Q: The target is bacterial GTP cyclohydrolase 1, with this sequence: MDRERIAAAVAEILRAIGEDPDRPDLRRTPRRVADLFAEMFGGLAIDPRTYLAGALPEEHGELVVIHDVTVRSMCEHHLVPMVGLAHVAYLPAGRIAGFDRIVKVVDAYARRPQIQERLTRQVADTIDEMLSPAGVAVRFELEHMCMTIRGSRRPGSRVVTTAYRGVFRDDPAWRAEFHAALE

The starting minibinder has this sequence: SMPLEVEYYEGATLGHYVDDNGNLVFEFAWESDDGFYLQMYPLLKDYDPDSDYDFLKFQQLAIEYVLEYLNQ

Here is the predicted structure of the unmutated complex.
């Protein structure tokens, strides 16, 4: 991550919008944005599959649910935040991973320029590939800060995406079980 | 069905309800054939259920919100 190059670009953005990046109140803004971008885009350097490569062999028929995972991501259309919650479930069929490993997969994909639909699919596909479960369910509930409708009244910005693999794709009863676990 | 600029969201639905707080909520829902679901919930506060104008106005705003997202 080239933070000096990012900071220089931010200073040019400030000039382009008619501001002075050297005025005292903005003097530190280019570096602060570069540091923020290093945090928000740190997932670009990570292969999230590596968090699941050490999964343990274990027969386990019980549904695993990790819910209310806080998500902070950047919508690639405008580089504006989309934030909210992720919920992940899988039905083990011979491999399990720690909850912290599942959270790290979510974070690594989220810390990239993203589209919510792709983020949702990437998490589901990675768990499906690396753990070979009987099924996967992944749900993202994000608010998009760039979404506004002009006028005296405006809708909320909530978008919900869900990806199902295996038994969750094939069986409505398993989808209902997933939704019940999130209540 | 919705008046979408992009035709590949075939089978999408737009419903509505009033939530427990009295807000008008529209539900856009679309299911792909690969086990993926997209839902959006444009919510408009201060809804007057006795006003046909408020309903039609909010419906139009909800459609515009959904189209703005889909056309990014």
């Amino acid at each position: 991550m080239d933070r000096e190059r990012i900071a220089a670009a931010v200073a040019e953005i400030l000039r382009a919008i008619g501001e002075d990046p050297d005025r005292p109140d903005l003097r530190r803004t280019p570096r602060r944005v570069a540091d923020l971008f290093a945090e928000m885009f740190g997932g670009l350097a990570i292969d999230p599959r590596t968090y699941l490569a050490g999964a343990l062999p274990e027969e386990h028929g019980e549904l695993v649910v990790i819910h209310d995972v806080t998500v902070r991501s950047m919508c690639e259309h405008h580089l504006v935040p989309m934030v909210g919650l992720a919920h992940v479930a899988y039905l083990p069929a011979g491999r399990i991973a720690g909850f912290d490993r599942i959270v790290k997969v979510v974070d690594a994909y989220a810390r990239r320029p993203q589209i919510q639909e792709r983020l949702t699919r990437q998490v589901a596909d990675t768990i499906d590939e690396m753990l070979s479960p009987a099924g996967v369910a992944v749900r993202f509930e994000l608010e998009h800060m760039c979404m506004t409708i002009r006028g005296s009244r405006r809708p909320g910005s909530r978008v919900v995406t869900t990806a199902y693999r295996g038994v969750f794709r094939d069986d409505p009863a398993w989808r209902a079980e997933f939704h019940a676990a999130l209540e | 069905s919705m008046p979408l600029e992009v035709e590949y969201y075939e089978g999408a639905t737009l419903g509505h309800y009033v939530d427990d707080n009295g807000n008008l909520v529209f539900e856009f829902a679309w299911e792909s054939d690969d086990g993926f679901y997209l839902q959006m919930y444009p919510l408009l506060k201060d809804y007057d259920p006795d006003s046909d104008y408020d309903f039609l106005k909010f419906q139009q705003l909800a459609i515009e919100y959904v189209l703005e997202y889909l056309n990014q």

A: All the structures and binding effects discussed here are computed, not measured.

Q: Does the variant with Gln39 to Lys and Pro42 to Gln bind more tightly or more loosely than the starting design?

A: Far more loosely, by prediction. In the starting binder, Gln39 sits on the third strand and pairs its backbone with target Val160, while Pro42, in the following loop, rests against target Pro155. The variant has no reliable bound structure, and neither edit can be blamed alone. The start remains the working design.

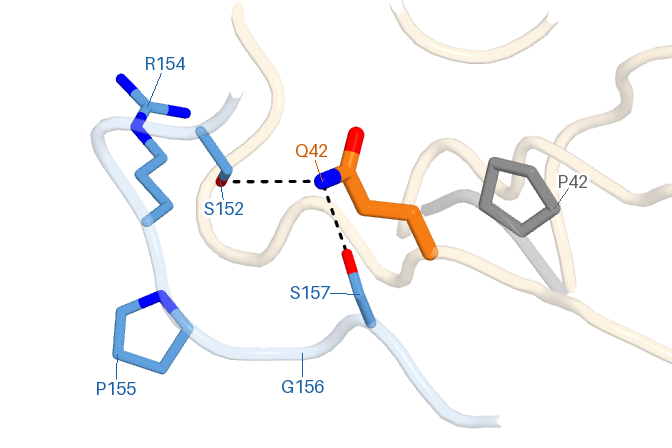
Pro42 to Gln is shown near target Ser152, Arg154, Pro155, Gly156 and Ser157, with the old side chain gray, the new one orange and the target's residues blue. Each close-up shows one of several predicted models, with close polar atoms joined by dashes; only those that persist from model to model count as bonds in the text.

Q: Would Phe36 to Trp give me a better binder?

A: No, a much worse one is predicted, so phenylalanine stays. From the binder's third strand, Phe36 nestles between target helix residues Glu117, Thr120 and Arg121 and target strand residues Thr161, Thr162 and Ala163. The variant cannot be placed with confidence, perhaps because the larger indole ring does not fit there.

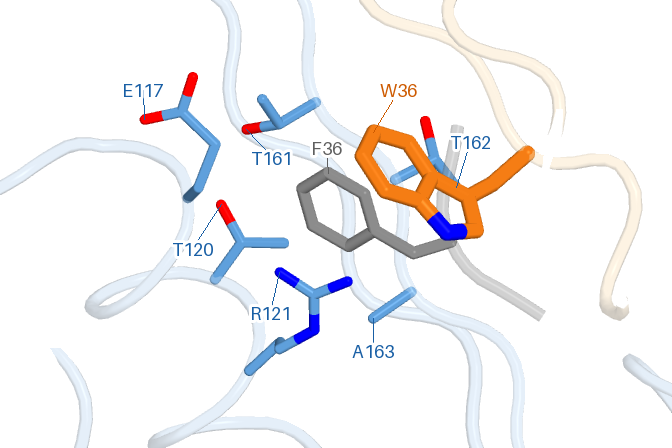
Phe36 to Trp is laid onto the earlier design's pose among target Glu117, Thr120, Arg121, Thr161, Thr162 and Ala163.

Q: How does Tyr37 to Val alter recognition of the target?

A: Predicted recognition improves. Like tyrosine, valine forms a backbone hydrogen bond with target Thr162 and lies against target Tyr164. Binder Glu31 also gains a salt bridge to target Arg175. Valine's preference for strands may steady the pairing, and its smaller size may leave room for that bridge. Val37 joins the working design.

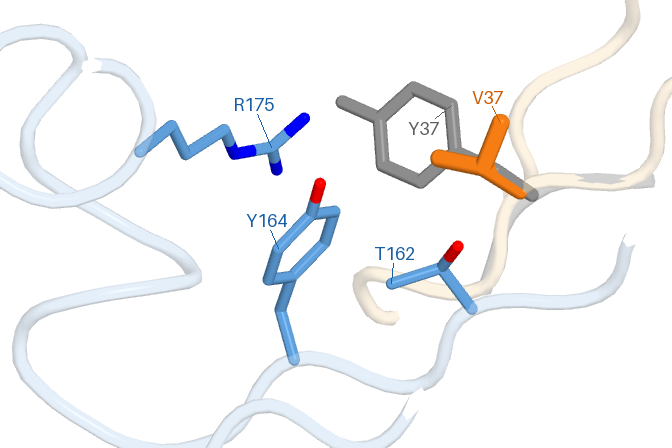
Tyr37 to Val is shown with target Thr162, Tyr164 and Arg175.

Q: True or false: Gln39 to Asn with Tyr41 to Leu makes a weaker binder.

A: True, it is predicted to be far weaker, and both edits are dropped. In the working design, these strand positions pair with the backbones of target Val160 and Arg158, respectively, and the Tyr41 ring lies against both. No dependable complex emerges for the variant. Losing the broad ring may matter, but its effect cannot be separated from that of Asn39.

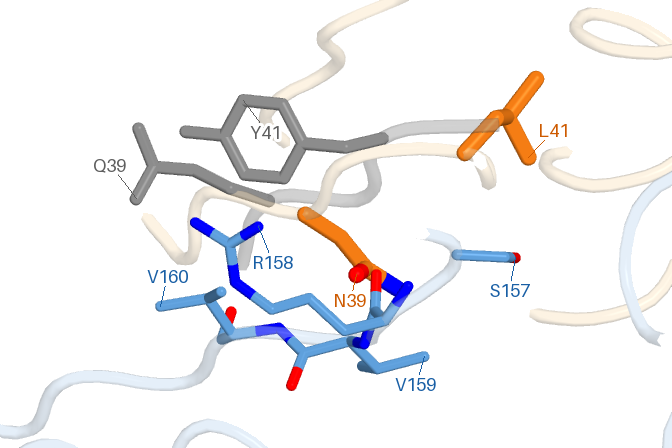
Tyr41 to Leu and Gln39 to Asn are laid onto the earlier design's pose beside target Ser157, Arg158, Val159 and Val160.

Q: How would binding shift with Met40 to Ile and Leu61 to Glu?

A: It is expected to strengthen. On the binder's strand, Ile40 keeps methionine's contact with target Val159. On its helix, Leu61 touches target Ile149, whereas Glu61 lies along target Arg154 and forms a salt bridge with it. Binder Leu44 and Tyr65 also meet that arginine, and the backbone of binder Leu43 gains a hydrogen bond to target Ser157. Binder Tyr65 and Tyr69 lose touch with target Ile149 and Met147, respectively.

An acid plausibly suits this arginine-rich target loop, and isoleucine suits a strand, but neither edit earns the credit alone. Both are carried forward.

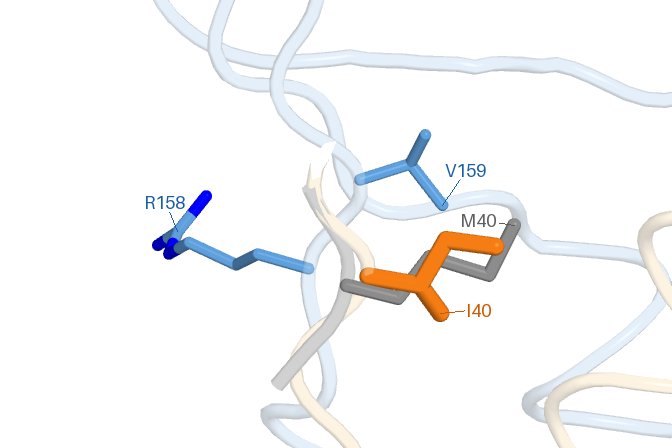
Met40 to Ile is shown with target Arg158 and Val159.

Q: Would the Tyr53 to Glu variant be a stronger or a weaker candidate?

A: Much weaker, the prediction suggests, so it is set aside. Neither side chain at this binder helix position makes lasting contact with the target. Elsewhere, binder Glu31 loses its bridge to target Arg175, and binder Phe36 and Val37 part from target Ala163 and Tyr164. The contacts do not explain how the edit reaches that far.

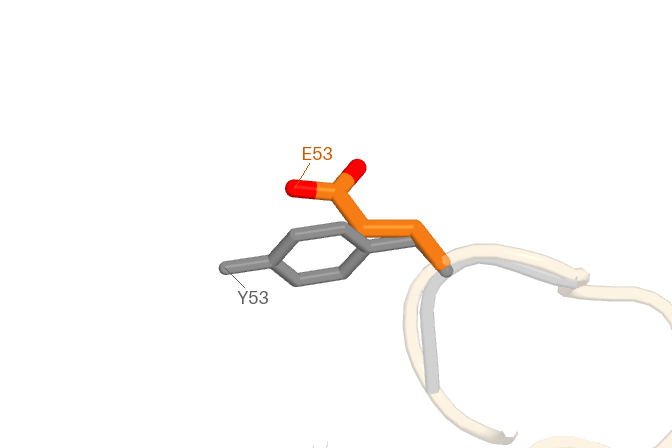
Tyr53 to Glu is shown, with no target residue close enough to draw.

Q: With Gly35 to Phe and Phe36 to Thr, is binding tighter or looser?

A: Far looser, as modelled, and the working design stands. Phe35 keeps glycine's backbone bond to target Tyr164 and reaches target Arg169, while binder Asp34 settles against target Arg121. But Thr36 only grazes target Arg121, Thr162 and Ala163, and the links from binder Glu31 to target Arg175 and from binder Asp33 to target Arg169 disappear. Threonine probably leaves the ring's space underfilled, though Phe35 may also do harm.

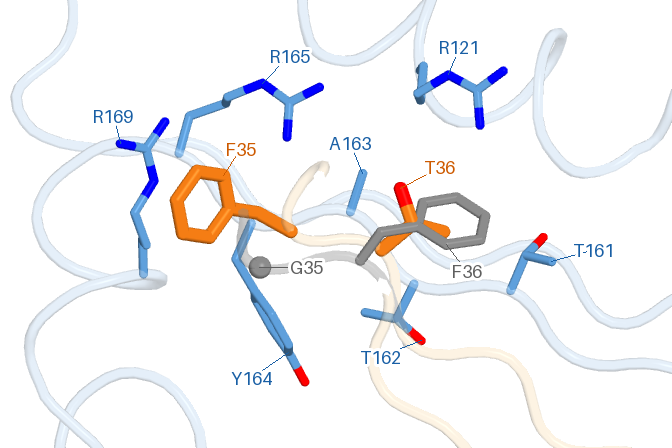
Gly35 to Phe and Phe36 to Thr are shown with target Arg121, Thr161 through Arg165, and Arg169.

Q: Would Gln39 to Glu give me a better binder than I have now?

A: No, the computed result is far worse, and glutamine is kept. Gln39 bonds to target Val160 through its backbone, which glutamate could also do, yet the variant finds no convincing position on the target. That contact offers no explanation.

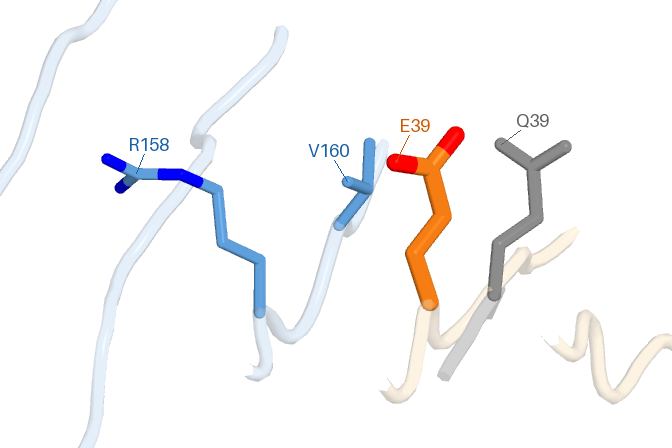
Gln39 to Glu is laid onto the earlier design's pose beside target Arg158 and Val160.

Q: What does Asp34 to Tyr do to recognition?

A: Predicted recognition worsens sharply, so aspartate stays. Binder Asp34, in the loop before the third strand, forms a salt bridge with target Arg121. Bulky, neutral tyrosine cannot replace that charge pair, which may be why the variant's placement is uncertain.

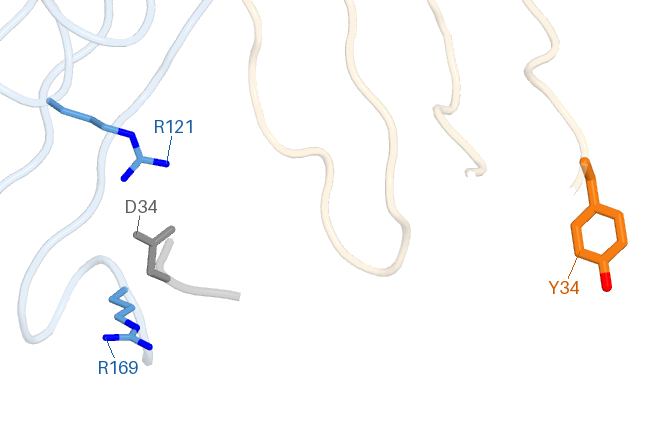
Asp34 to Tyr is laid onto the earlier design's pose near target Arg121 and Arg169.

Q: True or false: Tyr8 to Gly weakens binding.

A: False, predicted binding becomes stronger, and Gly8 enters the working design. This binder loop position has no steady contact with the target before or after. Binder Glu68 even loses its contact with target Gly151 and its hydrogen bond to the backbone of target Ser152. Glycine might relax the binder's loop, but the contacts do not account for the gain.

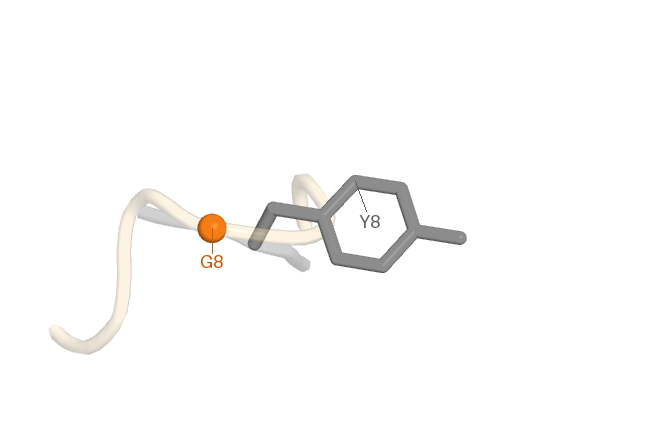
Tyr8 to Gly is shown, with no target residue within drawing range.

Q: How would binding shift if the binder took on Glu10 to Pro?

A: It is not expected to shift, and the edit is left out. Neither residue engages the target from this loop. Binder Tyr65 gains contact with target Ser152, and binder Glu68 regains target Gly151 and Ser152, while binder Leu44 leaves target Arg154. The exchange brings no apparent benefit.

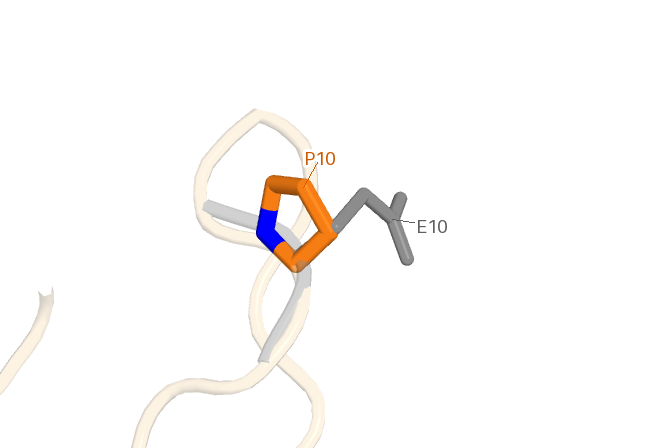
Glu10 to Pro is shown, with no target residue near enough to include.

Q: Is the Tyr65 to Phe variant a stronger or a weaker candidate?

A: Neither; it is modelled as about equivalent, so tyrosine remains. From the binder's helix, either ring lies against target Met147, Arg154 and Ser157. This suggests that the ring supplies the contact and the hydroxyl adds little.

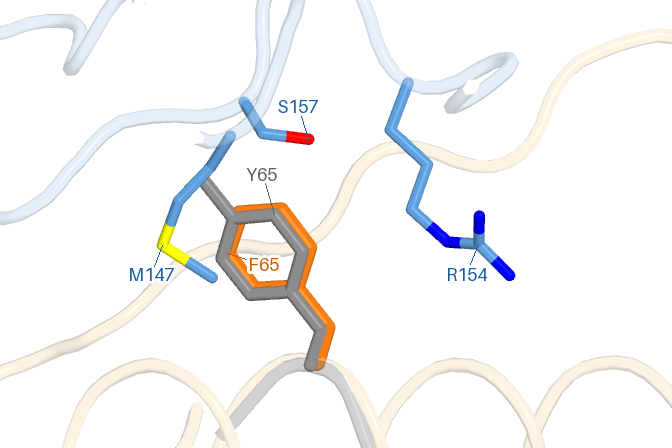
Tyr65 to Phe is shown with target Met147, Arg154 and Ser157.

Q: Does the Leu43 to Thr variant bind more tightly or more loosely?

A: Neither; it is predicted to bind about as well, and leucine is retained. In the loop after the third strand, Leu43 touches target Gly156, and its backbone bonds to target Ser157. Thr43 merely brushes target Arg154 and Ser157, while binder Gln72 gains a hydrogen bond to target His77. Either the leucine contacts matter little or the new bond offsets their loss.

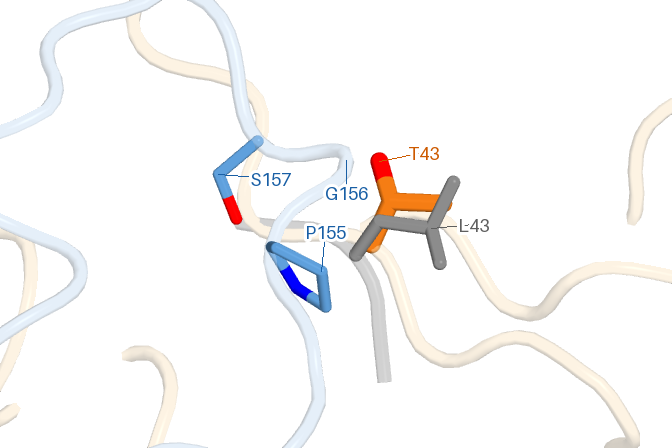
Leu43 to Thr is shown with target Pro155, Gly156 and Ser157.

Q: Would Gln39 to Glu, made on the present working design, give me a better binder?

A: No, an equivalent one is predicted, so it is not adopted. Glu39 keeps the backbone bond to target Val160 and adds a salt bridge with target Arg139. The same edit fares far worse when the binder has Tyr8 in place of Gly8, a difference the contacts leave unexplained. Glutamate therefore does not seem inherently unsuitable here, but an added salt bridge is no guarantee of improvement.

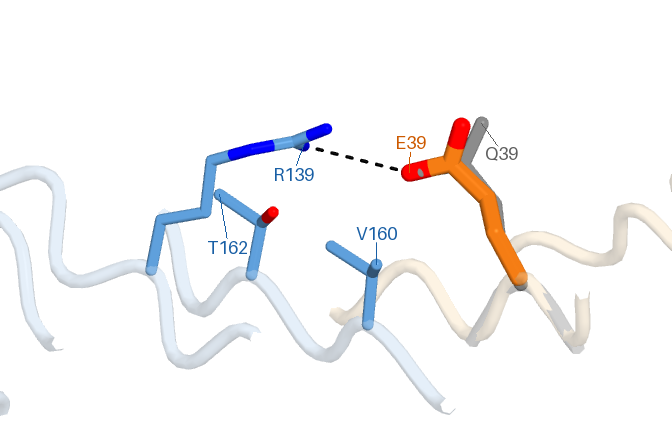
Gln39 to Glu is shown with target Arg139, Val160 and Thr162.

Q: How does Glu68 to Gly alter recognition?

A: Computed recognition is essentially unchanged, and glutamate stays. Near the end of the binder's helix, Glu68 leans on target Met147 and forms a salt bridge with target Arg150. Glycine keeps only a faint touch on the methionine, so those contacts appear dispensable.

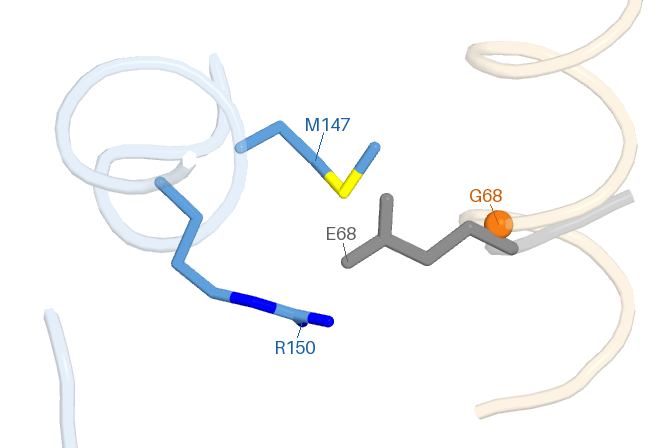
Glu68 to Gly is shown with target Met147 and Arg150.

Q: True or false: Glu10 to Pro together with Tyr53 to Glu makes a weaker binder.

A: False; predicted binding barely shifts, and neither edit is kept. Neither position holds a target contact before or after. Binder Tyr65 picks up target Ser152, and binder Glu68 trades its bridge to target Arg150 for contacts with target Gly151 and Ser152. The earlier penalty for Glu53 is absent, possibly because of Gly8, Pro10 or both, but the contacts do not say why.

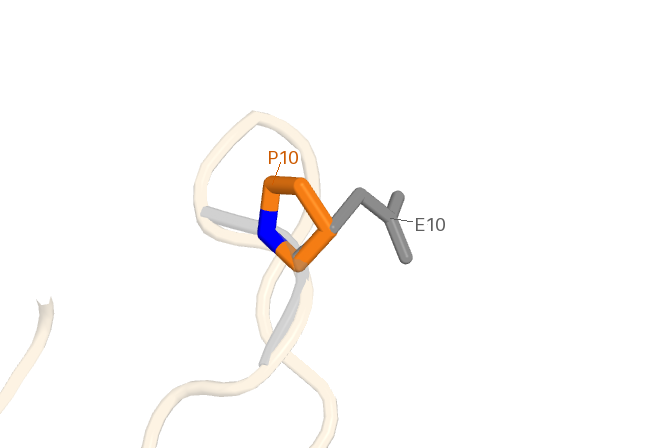
Glu10 to Pro is shown, with no target residue close enough to appear.

Q: Which design is best overall?

A: The one carrying Tyr8 to Gly, Tyr37 to Val, Met40 to Ile and Leu61 to Glu. It is predicted to bind far better than the start, and its interface is modelled with confidence. Its sequence is: SMPLEVEGYEGATLGHYVDDNGNLVFEFAWESDDGFVLQIYPLLKDYDPDSDYDFLKFQQEAIEYVLEYLNQ

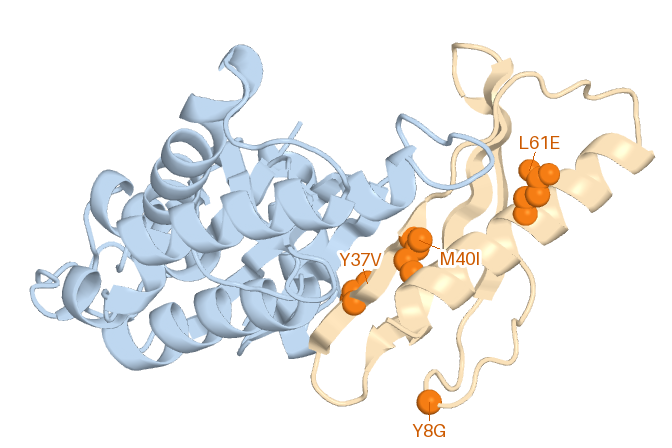
The whole final complex is shown with the target pale blue, the binder pale orange and the side chains that differ from the start as orange spheres.

Q: What does this target want from a binder?

A: The predictions favor a strand, binder positions 35 to 41, whose backbone pairs with the target strand from Arg158 to Tyr164. Along it they favor phenylalanine at 36 and compact, branched valine at 37, and the best design has hydrophobic isoleucine at 40 and an aromatic ring at 41. Around the strand they favor acids facing arginines: binder Asp34 with target Arg121, binder Glu31 with target Arg175 and, on evidence shared with Ile40, binder Glu61 with target Arg154. On the binder's helix, either tyrosine or phenylalanine serves at 65, while Tyr69 meets target Glu117, His144 and Val159. Away from the interface, glycine is preferred to tyrosine at 8.

The predictions argue against tryptophan at 36, tyrosine at 34, and the paired edits Phe35 with Thr36, Lys39 with Gln42, and Asn39 with Leu41. Binder positions 43 and 68 tolerate smaller residues. Glutamate at 39 or 53 brings no predicted gain and, depending on the rest of the binder, can bring a large loss.